Shaping a minibinder against endoribonuclease YbeY

The surface this binder covers is a patch of beta strands, flanked by a short stretch of helix on one side and a proline-rich loop on the other, with acidic side chains scattered among hydrophobic ones. It belongs to the endoribonuclease YbeY from Fastidiosibacteraceae. Every structure and binding outcome here is computed, not measured.

Target sequence: MLEIDINNPNALYLPAEDKLNTWAEHTLKFLNKAQAIISIEVVNADEMQHYNNNYRAKDKPTNILSFPFEAPPGLPKDNETEHFLGDLIICPEVLQKEAKEQHKLLDAHWCHILIHGILHLVGYDHIDEEDALEMESIEIALLAELGIDNPYVEK

The binder has 66 residues and meets the target with its first two helices. Each candidate mutates the best design so far, the incumbent, and is compared with it.

Starting binder: RERREVIREISRLYREMKARFDEEEVDEIFREAFAVYDYRVENGEENADDKLLRMLQAAKAALAAR

Here is the predicted structure of the unmutated complex.
């Protein structure tokens, strides 16, 4: 069972929650996760710039930051601590700008970025070329199953 | 109090403290805090989650003040 905790205090744009749930459940089914808890924080560009600078030393906003849950030593094990995947911090303003610049439907771009973030929460990365190709292949396949075109064709 | 909110706050504190302070020292602080937490839960204390978060927040503040 997937649970998404969304914190959107500034009422910034989101796709409908049933879409977000559908996209996340699709991704988790591929990953063979029967249970998962994901936290999403929706931030404006200034807040994202602050996060991105503090955690990556880049003083600019970005589309998404993914923080996999790292269990501190001694954390009691229960259903929630065992299934919490971590935090996604998402900036809708950056996603909207990217979709416009790349001629993508906004919700299609959101779907891609959400899948991308979830893959990071479970340990995929794109630091080297082999890992990047694997992660992109999974994203392309999941998006295709959802009826969304390959986002990487405008290379 | 909701358990998910406590877990999110624990995750945030651990991430922040590891980014700013010595990892071994941070790990020992969390290990000790959870040992105290486990003892409180075993003895039926009502506010164990709140006391855990306050202990971790105080440890973060103490490290920052050094």

1. R4E reverses a charge early in helix 1, where the binder's R4 forms salt bridges with target E3, D5 and E80. Our model estimates that binding is essentially unchanged, so R4 stays. The glutamate only rests against E80, but binder S11 and R12 pick up hydrogen bonds to the target's E70 backbone and S39, which may offset the lost bridges.

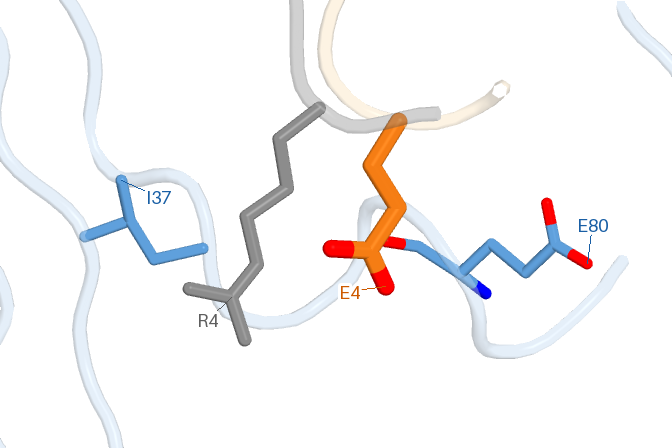
R4E near target I37 and E80, with the old binder laid onto the new pose; in close-ups the old side chain is gray, the new one orange and target residues blue. Here and below, any dashes link polar atoms that lie close in one sampled model; the text goes by what most predictions agree on, which may be fewer bonds.

2. R3Y, R4K and F30L come together. Binder R3 pairs with target D78, R4 with the three acids just named, and F30, in helix 2, lies against target P72. The variant's predicted interaction loses strength against the incumbent, and it is dropped. Y3 hydrogen-bonds to D78, K4 keeps only the E3 bridge, and L30 still meets P72, while binder F34 loses target P76. The thinner contacts may add up, but no single mutation can be blamed.

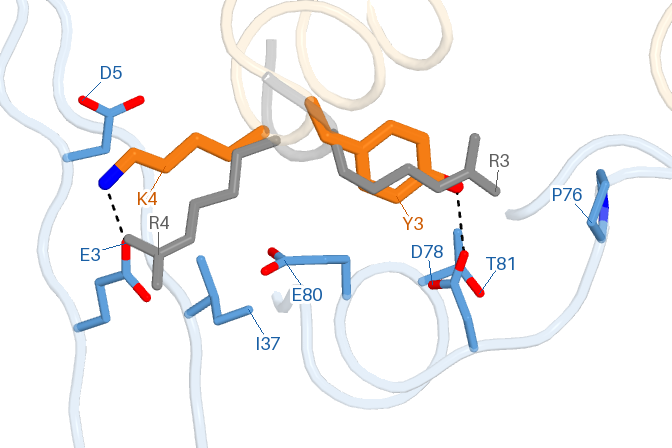
R4K and R3Y among target E3, D5, D78 and E80.

3. Next is Q57R, at a helix 3 position with no lasting target contact. Predicted affinity is maintained, and the incumbent stands. The arginine finds no steady partner either, as might be expected away from the interface.

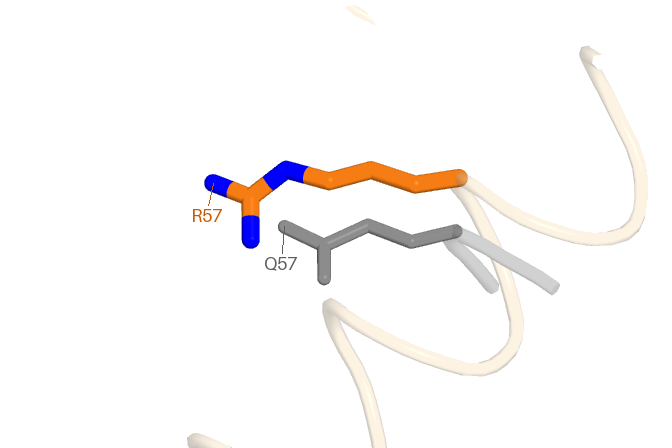
Q57R, with no target residue near enough to draw.

4. R8Q removes a helix 1 charge that pairs with target D5, on a side chain that also leans on S39 and F84. With this mutation the modelled interaction is reinforced, and the candidate becomes the incumbent. Q8 hydrogen-bonds to D5 and keeps F84, while binder Y14 and F30 gain target A71 and P73, though R4 loses its bridge to E80. A shorter, neutral side chain may let the binder settle against the proline-rich loop.

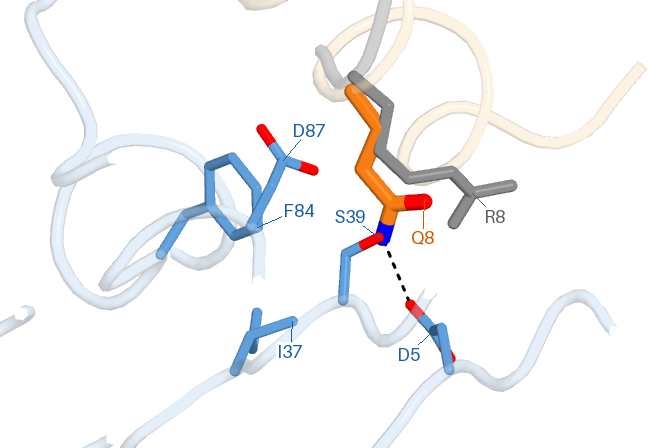
R8Q beside target D5, S39 and F84.

5. F34H alters a helix 2 ring that spans target P72, G74, L75 and P76. Predicted affinity falls relative to the incumbent, so F34 stays. Histidine holds G74 and L75 but neither proline. Prolines stack well against aromatic faces, and the smaller, more polar ring probably covers this nonpolar loop less well.

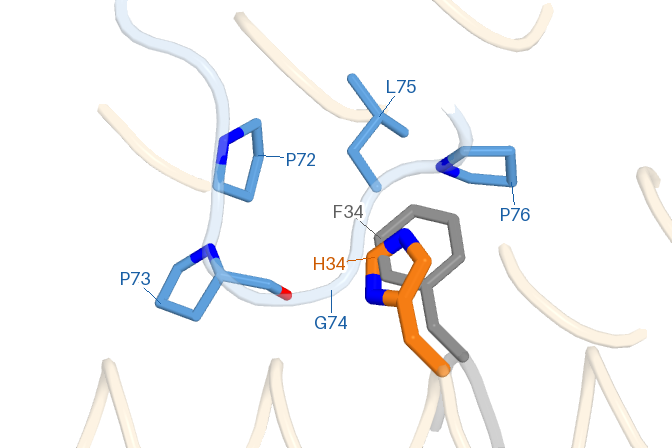
F34H against the target loop from P72 to P76.

6. R3M replaces the binder arginine that bridges to target D78. The model estimates no real change in binding, and the mutation is not kept. M3 lies against target E80 instead. The bridge seems dispensable, perhaps because charge pairs near a helix end compete with water.

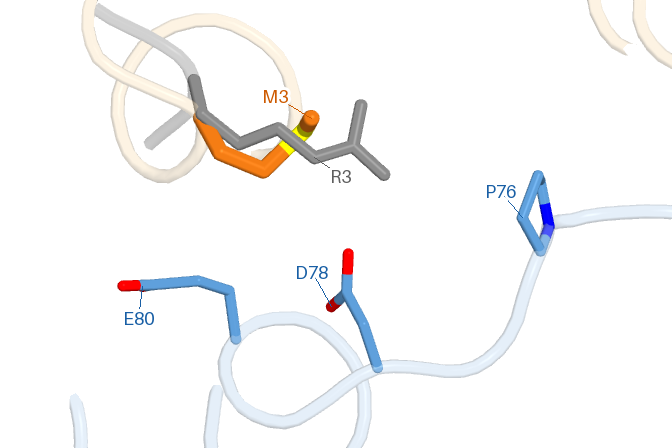
R3M near target P76, D78 and E80.

7. I10F, Y14L and F34I all face the loop. Binder I10 touches target P72, Y14 covers E70 through P73, and F34 lies over P72 and G74 through P76. The interaction is predicted to weaken, leaving the incumbent in place. F10 only grazes P72, and both L14 and I34 lose it. Uncovering that proline is a plausible cause, though the three effects cannot be separated.

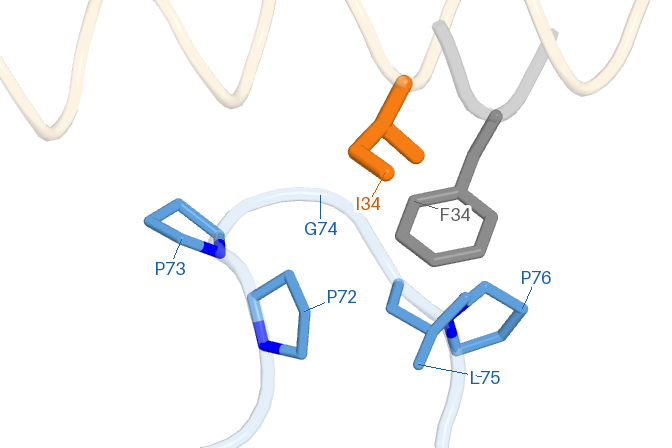
F34I beside target P72, G74, L75 and P76.

8. Now comes Y14P alone, at the helix 1 tyrosine lying across target E70, A71, P72 and P73. Predicted affinity worsens sharply, and the candidate is discarded. The model cannot place the binder with confidence, so there are no new contacts to read. Proline removes the aromatic face and lacks the backbone NH a helix relies on, so it probably harms both packing and fold.

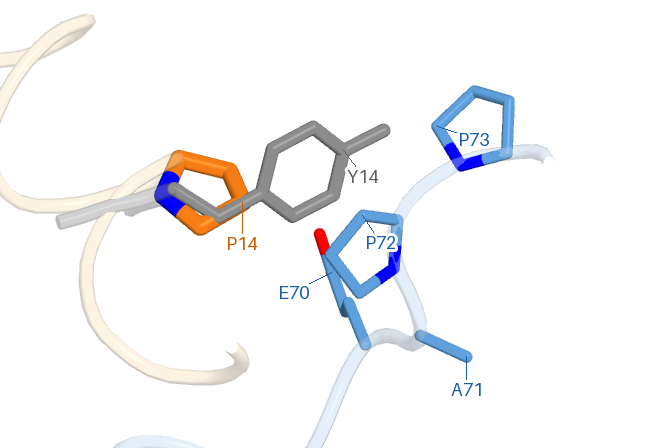
Y14P with target E70, A71, P72 and P73.

9. A19H enlarges a residue late in helix 1, where alanine touches target Y55. The computed interaction is strengthened, giving a new incumbent. H19 lies against both N54 and Y55 and hydrogen-bonds to the N54 backbone. It likely helps by reaching a polar partner that a methyl group cannot engage.

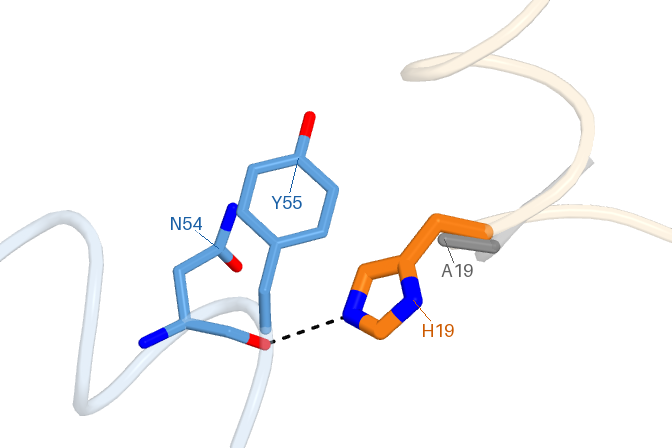
A19H next to target N54 and Y55.

10. I7L, S11F and E23T arrive as a set. Binder I7 touches target T81, S11 touches F69, and E23, in helix 2, has no regular partner. Predicted affinity rises, and all three are carried forward. F11 nestles among target F69, P72, L75 and F84, while L7 just brushes E80 and T81 and T23 remains out of contact. Binder R3 also gains a bridge to E80, and R15 a hydrogen bond to Y55. Filling the hydrophobic cluster is an attractive explanation, but S11F is never tested alone.

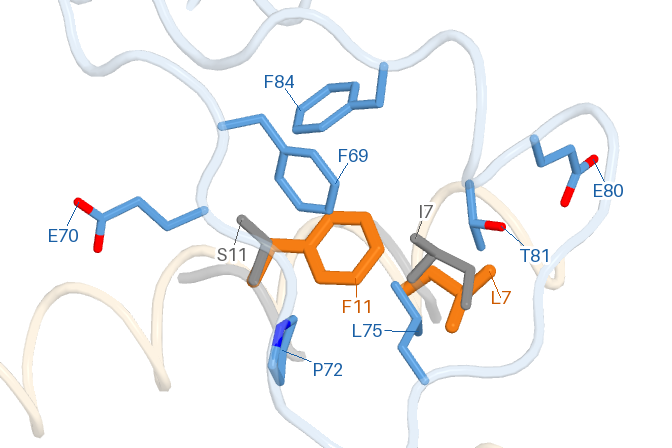
S11F and I7L among target F69, P72, L75, E80, T81 and F84.

11. F11L, Y14R and D27Q change the binder's ring in that cluster, its tyrosine on the loop, and a helix 2 aspartate touching target P73. The model estimates greatly diminished binding, and none is kept. No reliable pose emerges. Losing two aromatic rings from a largely nonpolar surface could account for this, though each mutation's share is unknown.

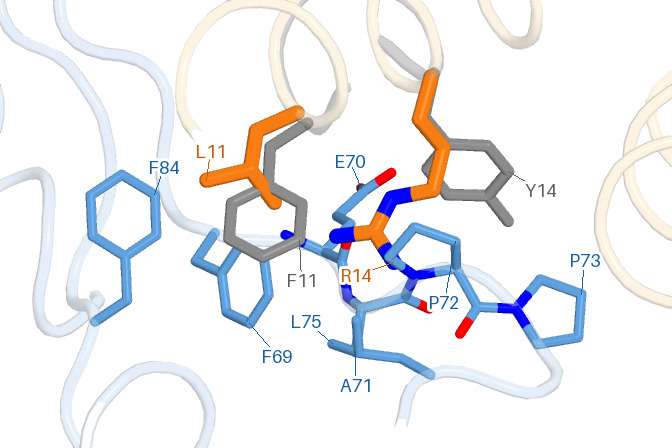
F11L and Y14R near target F69, P72, P73 and F84, with the variant laid onto the earlier design's pose.

12. R4H, E16K and D27I are combined. Binder R4 now bridges to target E3 and D5 and touches I37 and E80, E16 skims Y55, and D27 meets P73. The predicted interaction loses a great deal of strength, so the incumbent holds. H4 hydrogen-bonds to E3 without either bridge, K16 skims Y51 and Y55, I27 keeps P73, and binder Q8 loses its bond to D5. These changes do not explain so large a drop, especially as R4E shed the same bridges without a predicted cost.

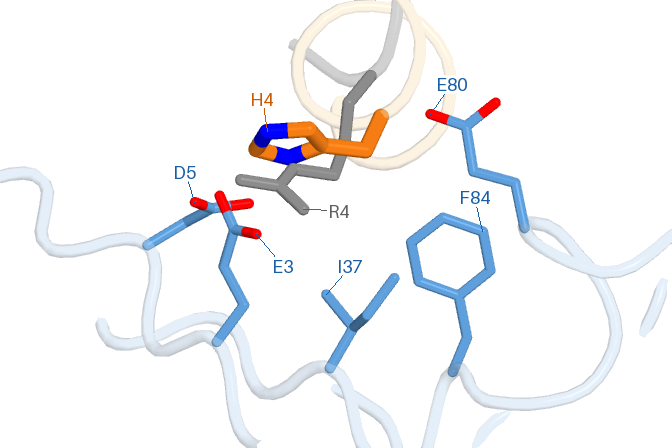
R4H near target E3, D5, I37, E80 and F84.

13. H19N swaps the binder histidine that bonds to the target's N54 backbone and rests on N54 and Y55. Predicted affinity holds steady, and H19 is retained. Asparagine preserves the hydrogen bond and the Y55 contact, suggesting that the ring itself is optional.

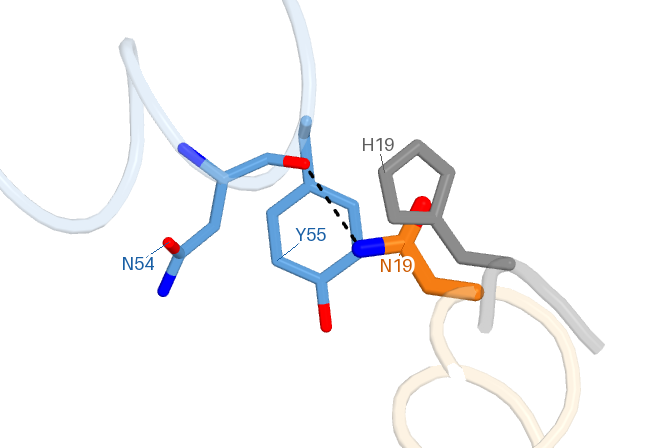
H19N next to target N54 and Y55.

14. F11I, R15W and F34V touch three parts of the site. Binder F11 sits in the hydrophobic cluster, F34 covers the loop, and R15 bridges to target D87, bonds to Y55 and leans on F67. The modelled interaction is severely undermined, and the set is rejected. The binder has no dependable placement. Two rings give way to smaller, beta-branched side chains and a charge disappears, any of which could contribute.

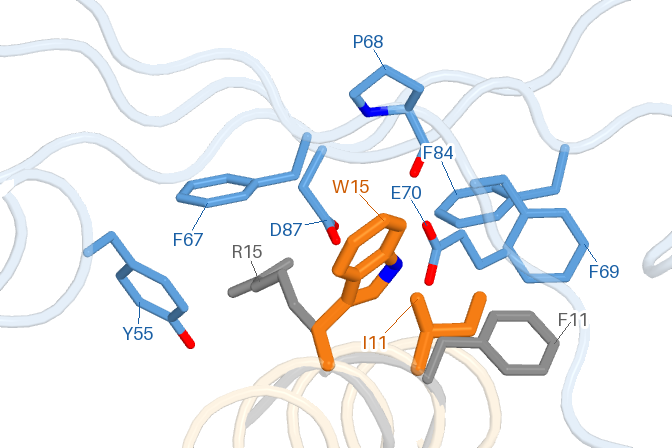
F11I and R15W near target Y55, F67, F69, F84 and D87, with the variant laid onto the earlier design's pose.

15. H19M returns to the binder histidine beside target N54 and Y55. Predicted affinity falls, so histidine stays. Methionine touches both residues but makes no hydrogen bond. That bond is probably what counts, since histidine and asparagine make it, while alanine and methionine do not and fare worse.

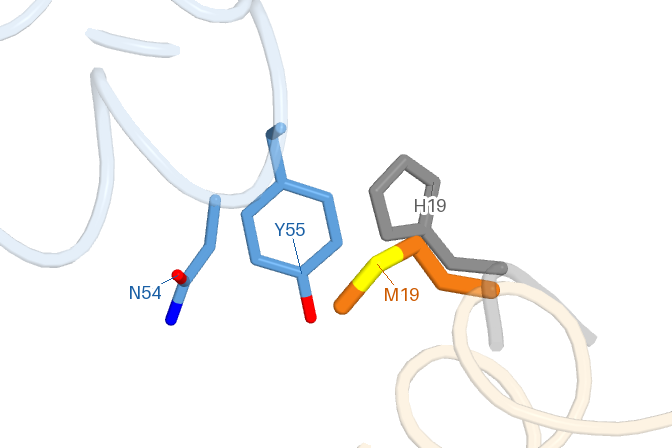
H19M next to target N54 and Y55.

16. R15Y changes only the helix 1 arginine that engages target Y55, F67 and D87. Our model estimates weaker binding, and R15 remains. Y15 lies on F67 and P68, giving up both Y55 and the D87 bridge. The site appears to suit a long, charged side chain that can pack and make polar bonds at once.

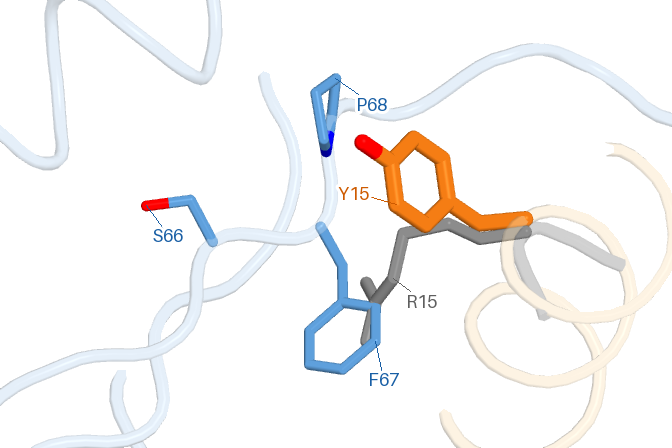
R15Y near target S66, F67 and P68, with the old binder laid onto the new pose.

The best design overall is candidate 10, carrying I7L, R8Q, S11F, A19H and E23T. It is predicted to bind far better than the starting design, with a confidently modelled interface.

Final binder: RERREVLQEIFRLYREMKHRFDTEEVDEIFREAFAVYDYRVENGEENADDKLLRMLQAAKAALAAR

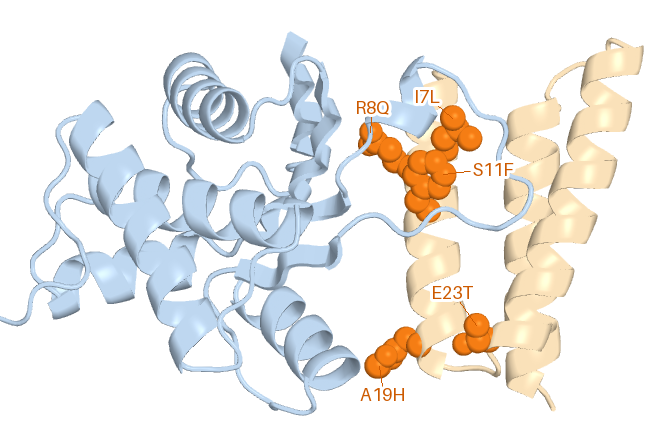
The final complex, with the target pale blue, the binder pale orange and side chains that differ from the start as orange spheres.

The predictions favor an aromatic center with polar anchors beside it. Binder F11 fills the cluster of target F69, P72, L75 and F84, while Y14 and F34, joined by F30, cover the proline-rich loop. Position 15 suits an arginine reaching target D87 and Y55. Position 19 wants a hydrogen-bond partner for the N54 backbone, either histidine or asparagine, and position 8 prefers glutamine to arginine beside D5. The charges at positions 3 and 4 look more negotiable, since each can be replaced alone at no predicted cost.

The predictions argue against proline at 14, histidine at 34, tyrosine at 15 and a nonpolar side chain at 19. They also disfavor shrinking the central rings, although most of that evidence comes from combined mutations.